Biochemist: What surface does this 66-residue minibinder cover on its target, a ribosomal-protein-alanine N-acetyltransferase from unclassified Nitrospirota?

The target sequence: MGKATGITIDFMKKEDLDQVMAIEQSSFSMPWSRNLFLSEFRSPSVSRLLVALVPDAPVRTIAGYLVFWLVAGEMHILNLATATGSRRLGIARRLVLAGLRHGYAKDARRAFLEVRVSNDPARKLYSSLGFTGTAVRRDYYDDPLEDAVLMTLEEGAFKSLVASLQEH

The starting binder: MKKLTVEELLDGVKYEAKSPSDYSDIIEEIKEYLADGDFTDEESEKDEELAEALLEIAKARREAAQ

Modelled complex:
């Protein structure tokens, strides 16, 4: 009988960026630059950066991260990735749930994101949280060229999701 | 010269702009959007708020890219 080991979600620190950049470069064909991550730290009224921490690691070890904006009652998910050695569906889900909970507490009532139409794991993850596909944007992504699905979490689903988290 | 929607501005800042000059161009587009807009109902007031946030973000990104 094993005990649950919880992933810890924390705000990203600038010193996390070496590990974050390693994950970013291994995860995406068009990775964000270090300076783009740094610019998010310079917009703290709007931008939020979260990390997932490997449990019981001897040093602060990043398993994944989430970047999003909160503005005008909306949450916009910009970037989500998990480390190759920590590529478990539970890490990405925990990051998104933490972001949604934080955003709802900050008066976000709708959430938005784009994903490649071919990214079935991400689309399944977001659908399981109550997001629905609301539009397709042709040739939105490069390298390779690909359509995006715009996925939206509407206010009713957002509220219901957050309420379910308060019960634990 | 056509007017950009707030969604097009969002995509410009979020995804398309890369260089300091790209950010300068989108900053001017956002300023024109804000100057020319009629933000008199609840939906359009949210568009204004989003455009104002995008302006601040674009300025931060331009500074970081220099």

Structural biologist: The binder's first and third helices lie across the target strands carrying Trp69, Val71 and Leu78, the helix carrying Leu36 and Glu40, and nearby loops. Every structure and effect on binding here comes from computation, not experiment.

Biochemist: Following Arg61→Gln in the binder, how does binding compare with the start?

Structural biologist: It is predicted to be worse. Arg61, on helix 3, rests against the target's Leu36 and forms a salt bridge with its Glu40. Neutral glutamine probably forfeits that pairing, though the variant has no reliable modelled position.

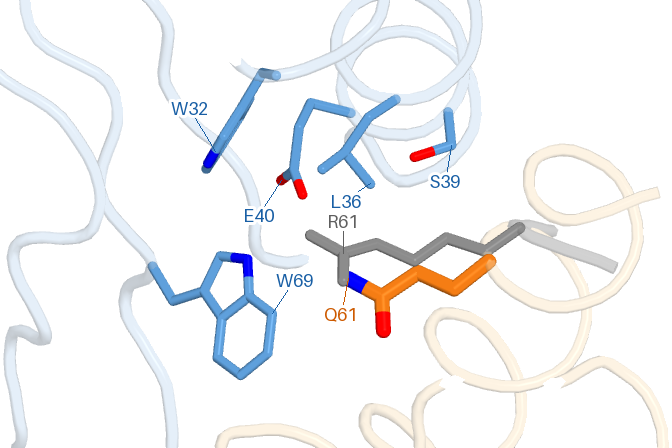
Arg61→Gln near the target's Leu36 and Glu40, with the old side chain gray, the new one orange and target residues blue. Throughout, dashed lines are the polar contacts of just the one model drawn; the discussion ignores those that don't recur across predictions.

Biochemist: Does Glu49→Leu improve complementarity at the interface?

Structural biologist: No, predicted binding is about the same, so the start remains the running best. Either side chain at this helix 3 position only grazes the target's Val71 and Ala72, so leucine apparently buries little extra surface.

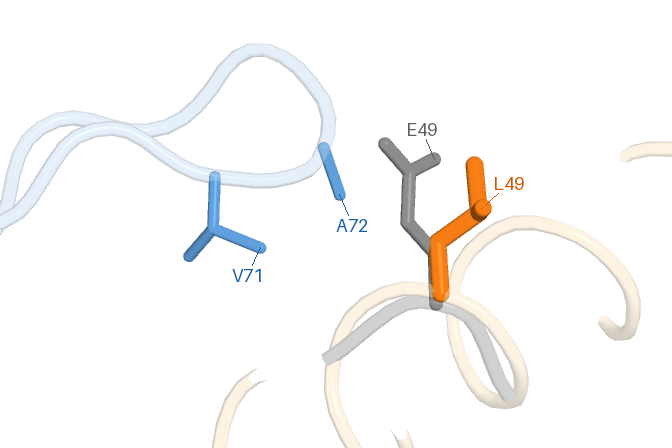
Glu49→Leu beside the target's Val71 and Ala72.

Biochemist: How does the design with Asp11→Asn, Leu54→Lys and Ile57→Phe compare in affinity?

Structural biologist: It is predicted to fall far short, and cannot be placed with confidence. Originally, Asp11 on helix 1 pairs with the target's Arg137. On helix 3, Leu54 brushes the target's Trp69, and Ile57 nestles against that ring and the target's Val46. Lost charge pairing, a charge near nonpolar surface or extra bulk could each hurt.

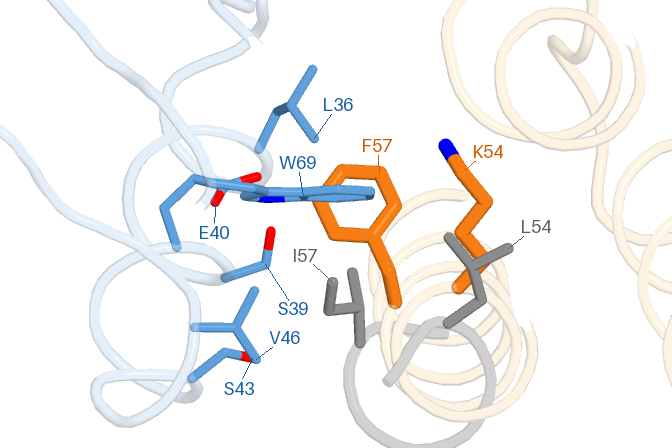
Ile57→Phe and Leu54→Lys with the target's Val46 and Trp69.

Biochemist: What is your best estimate for Lys14→Val: does it strengthen, weaken or preserve binding?

Structural biologist: Weakens, by this prediction. Lys14, on helix 1, lays its hydrocarbon stem against the target's Trp69 and Leu78 while its charged tip reaches the target's Glu114. Short, neutral valine presumably cannot do both, though its placement is uncertain.

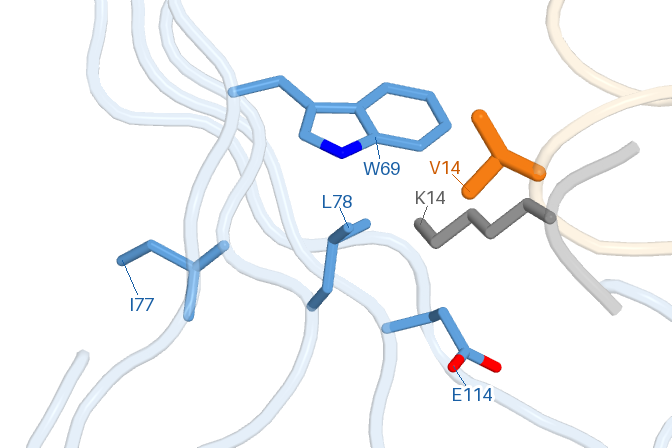
Lys14→Val among the target's Trp69, Leu78 and Glu114.

Biochemist: Following Lys14→Tyr, how does the binder compare with the running best?

Structural biologist: Modelled binding is far worse, with no dependable bound arrangement. Tyrosine offers no positive charge to the target's Glu114, and its rigid ring may fit poorly where lysine bends past the target's Trp69 and Leu78.

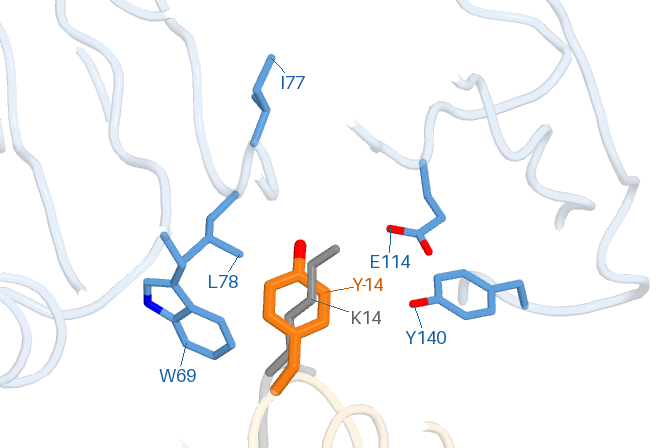
Lys14→Tyr with the target's Trp69, Leu78, Glu114 and Tyr140.

Biochemist: Do Glu7→Tyr, Tyr23→Glu and Arg61→Gly together improve complementarity?

Structural biologist: No, predicted binding worsens greatly, and the new contacts are uncertain. Neither Glu7 on helix 1 nor Tyr23 on helix 2 has a steady target partner. Losing arginine's hold on the target's Leu36 and Glu40 is a plausible cause, and glycine also destabilizes helices, but no swap is isolated.

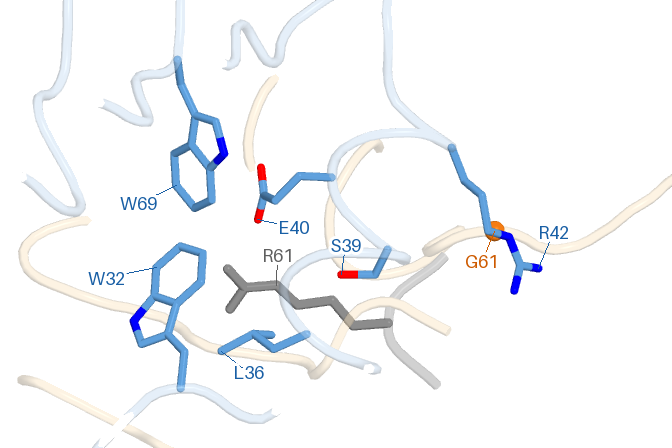
Arg61→Gly, laid onto the earlier design's pose, near the target's Leu36 and Glu40.

Biochemist: How does the Arg61→Ile design compare in affinity?

Structural biologist: It falls far short in the prediction, again without a trustworthy placement. Isoleucine might suit the target's Leu36 but cannot pair with its Glu40. Together with glutamine, this suggests the position needs reach and positive charge.

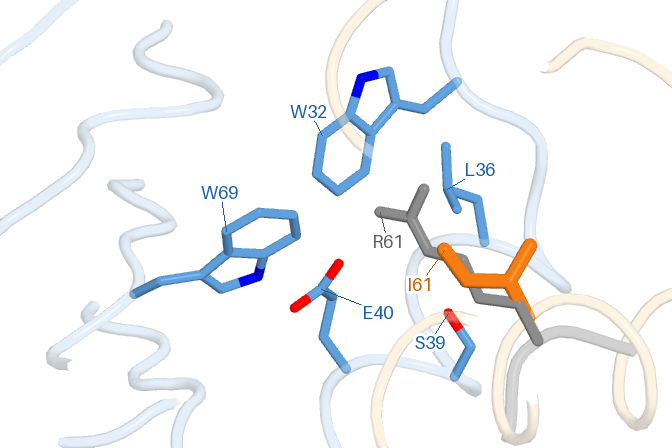
Arg61→Ile near the target's Leu36, Glu40 and Trp69.

Biochemist: Would you estimate that Glu7→Arg strengthens, weakens or preserves binding?

Structural biologist: Strengthens, as computed, making this the running best. Glutamate has no lasting contact, whereas arginine forms a salt bridge with Glu74 on a target strand. Reversing the charge seems to recruit an unused acidic partner.

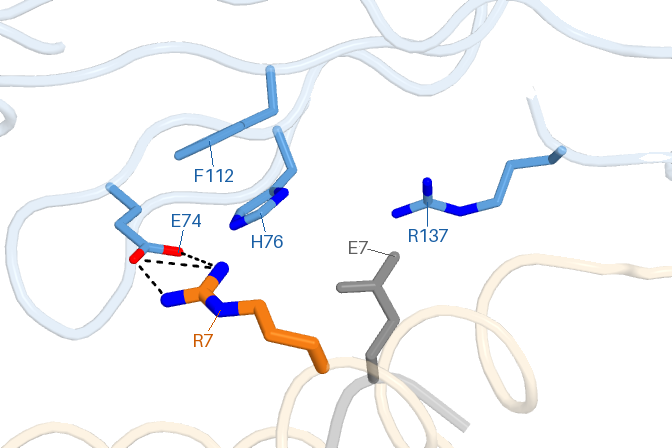
Glu7→Arg with the target's Glu74, His76 and Arg137.

Biochemist: Following Lys14→Leu in that design, how does binding compare?

Structural biologist: It is predicted to be far worse. Leucine keeps the packing against the target's Trp69 and Leu78, but loses lysine's salt bridge to Glu114 and the packing and hydrogen bond it now makes with His76. The binder's Ala64 also stops packing against the target's Asn35. Nonpolar contact alone seems insufficient.

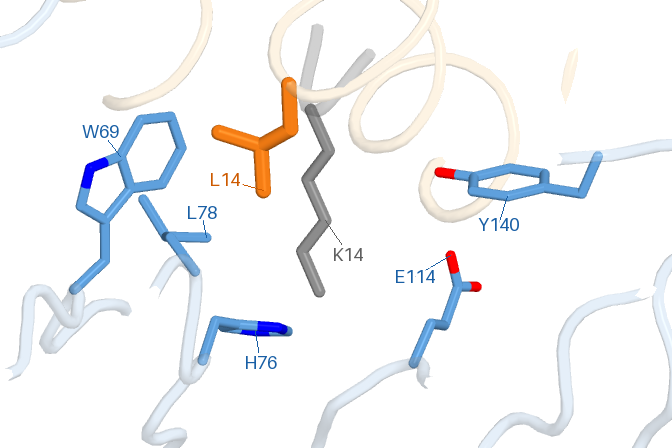
Lys14→Leu among the target's Trp69, His76, Leu78 and Glu114.

Biochemist: Does Arg7→Tyr improve complementarity?

Structural biologist: No, computed binding worsens. Tyrosine reaches the target's Glu74, but with a hydrogen bond instead of a salt bridge, and the binder's Lys14 loses its hydrogen bond to the target's His76. A neutral donor appears a poor substitute for the charge.

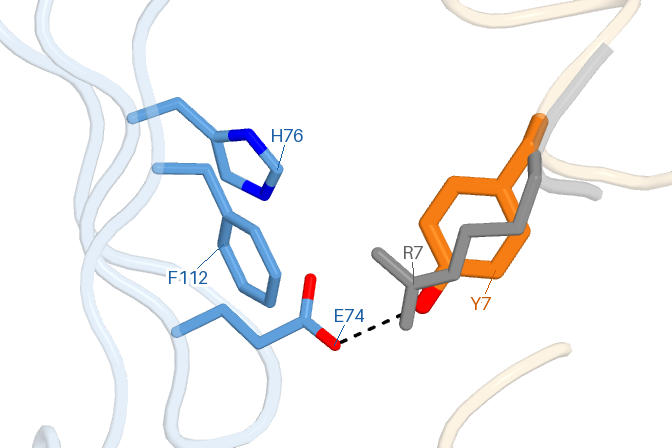
Arg7→Tyr beside the target's Glu74 and His76.

Biochemist: How does Leu50→Met compare with the running best in affinity?

Structural biologist: It is predicted to outperform it, and is carried forward alongside Arg7. Leucine, on helix 3, touches the target's Val71, while methionine covers both Val71 and Ala72. Its longer, flexible chain probably follows this nonpolar patch better.

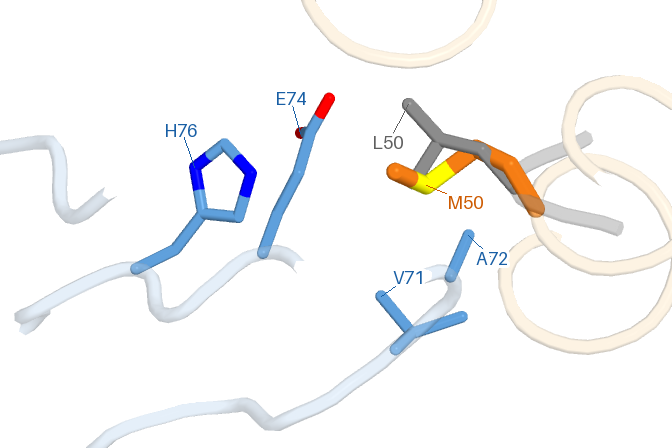
Leu50→Met beside the target's Val71 and Ala72.

Biochemist: With Met50 in the binder, does Lys14→Leu strengthen, weaken or preserve binding?

Structural biologist: Weakens it greatly, by this prediction. Leucine still meets the target's Trp69 and Leu78 but gives up the packing and hydrogen bond with His76. Lysine shows no salt bridge to the target's Glu114 in this running best, so its value probably extends beyond that pairing.

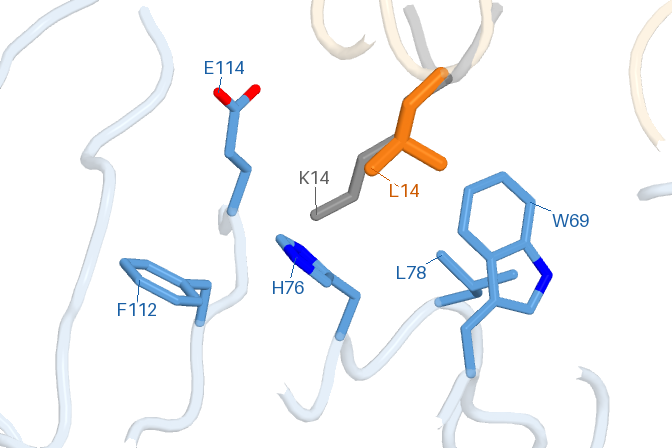
Lys14→Leu with the target's Trp69, His76 and Leu78.

Biochemist: Following Arg7→Glu, Lys14→Arg and Ile57→Val, how does the binder compare?

Structural biologist: It is expected to bind worse. Glu7 pairs with the target's Arg137 instead of Glu74. Arg14 keeps the target's Leu78, pairs with Glu114 and hydrogen-bonds to the Ile77 backbone, but leaves Trp69 and His76. Val57 retains isoleucine's partners. Elsewhere, the binder's Ala60 gains the target's Arg42, while its Met50 and Glu56 lose the target's Ala72 and Ser43, respectively. No single swap can be blamed.

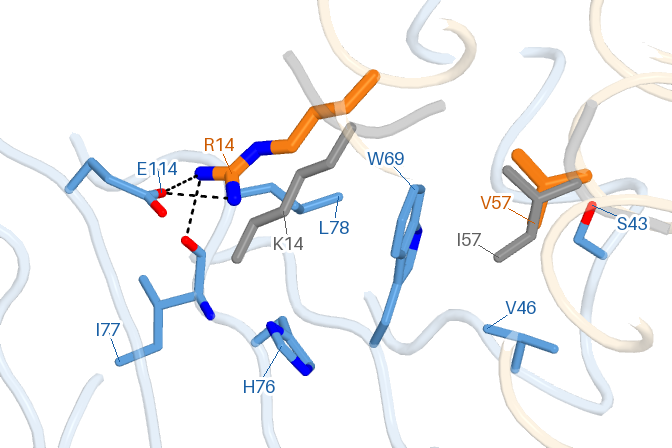
Lys14→Arg and Ile57→Val with the target's Val46, Trp69, Ile77 and Glu114.

Biochemist: Do Glu8→Gln, Asp11→Thr and Glu16→Tyr improve complementarity?

Structural biologist: Yes, predicted binding improves, and all three helix 1 swaps join the running best. Position 8 has no steady contact either way. Asp11 by now only skims the target's Arg137, and threonine skims Arg137 and Tyr140. Tyr16, unlike glutamate, settles against the target's loop residue Tyr140, and the binder's Ala60 gains a backbone hydrogen bond to the target's Arg42. Aromatic packing may help, but so might shedding negative charge.

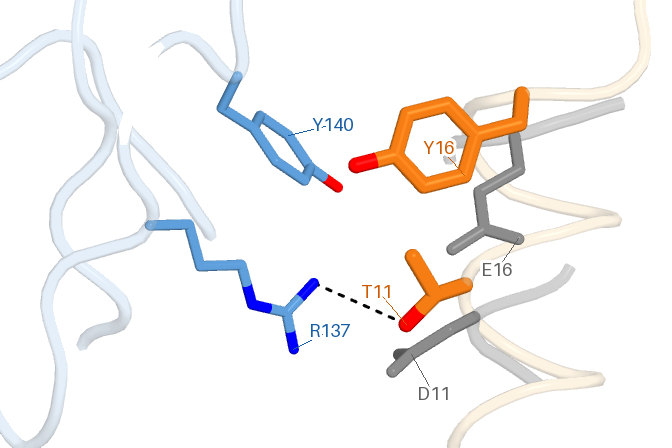
Asp11→Thr and Glu16→Tyr near the target's Arg137 and Tyr140.

Biochemist: How does Ile57→Val alone compare in affinity?

Structural biologist: It closely matches the running best in the prediction, and is not kept. Valine, one carbon smaller, still contacts the target's Val46 and Trp69, which apparently suffices even though the binder's Ala60 loses its hydrogen bond to the target's Arg42.

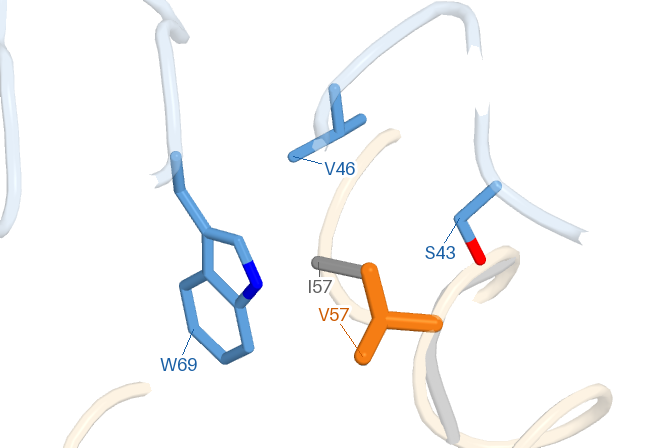
Ile57→Val beside the target's Ser43, Val46 and Trp69.

Biochemist: Does Glu32→Arg strengthen, weaken or preserve binding, by your estimate?

Structural biologist: Preserves it, as modelled, so the running best stands. Neither residue at this helix 2 position steadily touches the target, which probably explains why reversing the charge matters little.

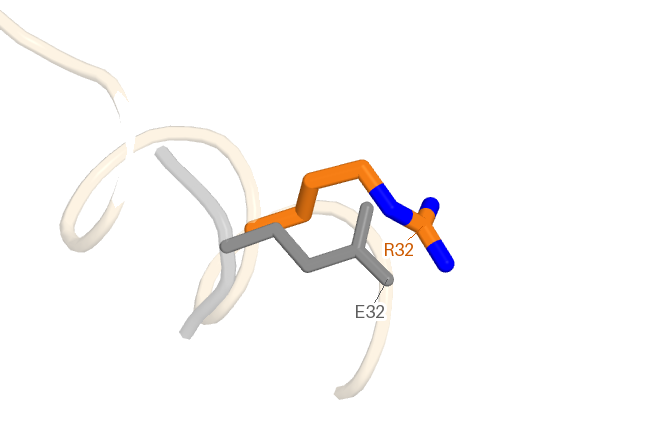
Glu32→Arg, with no target residue close enough to draw.

Biochemist: Following Asp22→Glu, Lys46→Arg and Ile57→Val, how does binding compare?

Structural biologist: It is predicted to be comparable, and none is kept. Position 22, on helix 2, remains without a steady partner. On helix 3, Arg46 leans on the target's Ala72, which lysine only brushes, and Val57 keeps the target's Val46 and Trp69. These conservative swaps bring no clear net gain.

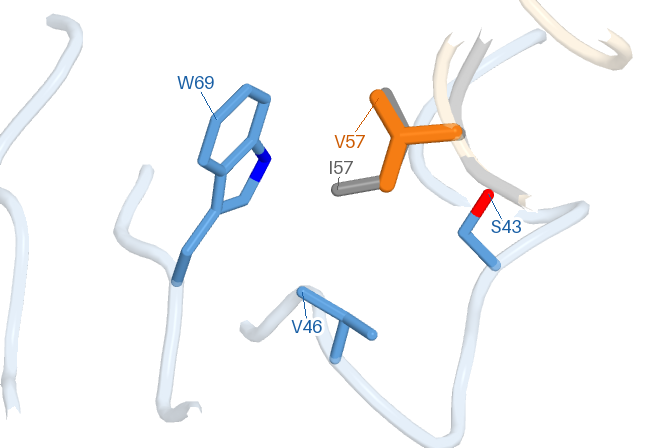
Ile57→Val with the target's Val46 and Trp69.

Biochemist: Which design is best overall?

Structural biologist: The one carrying Glu7→Arg, Glu8→Gln, Asp11→Thr, Glu16→Tyr and Leu50→Met. It is predicted to bind far better than the start, with a confidently modelled interface.

Its sequence: MKKLTVRQLLTGVKYYAKSPSDYSDIIEEIKEYLADGDFTDEESEKDEEMAEALLEIAKARREAAQ

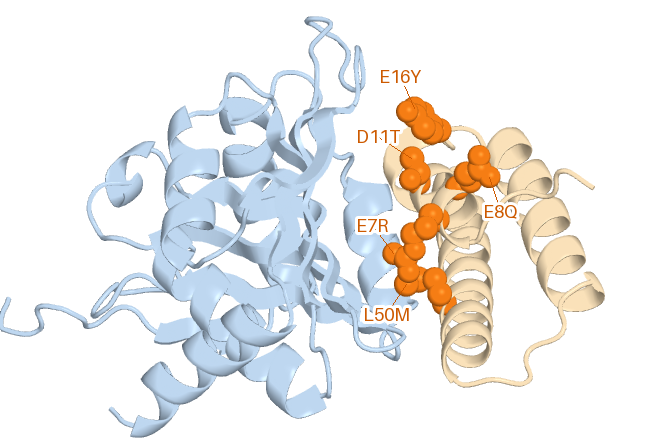
The whole final complex, target pale blue and binder pale orange, with side chains that differ from the start as orange spheres.

Biochemist: So what does this target want from a binder?

Structural biologist: The predictions favor long, positive side chains facing its acids: binder Arg7 at target Glu74, Arg61 at Glu40, and Lys14 at Glu114, where the lysine also hydrogen-bonds to His76 and lies along Trp69 and Leu78.

They also favor nonpolar cover: binder Leu10 and Ile57 on the target's Trp69, with valine tolerated at 57; Met50 and Ala53 over the target's Val71 patch; and Tyr15 and Tyr16 against its Tyr140, though Tyr16's own contribution is not isolated. They argue against neutral replacements at binder positions 7, 14 and 61, even ones that preserve some contacts, and show little gain from swaps where the binder only grazes the target or misses it.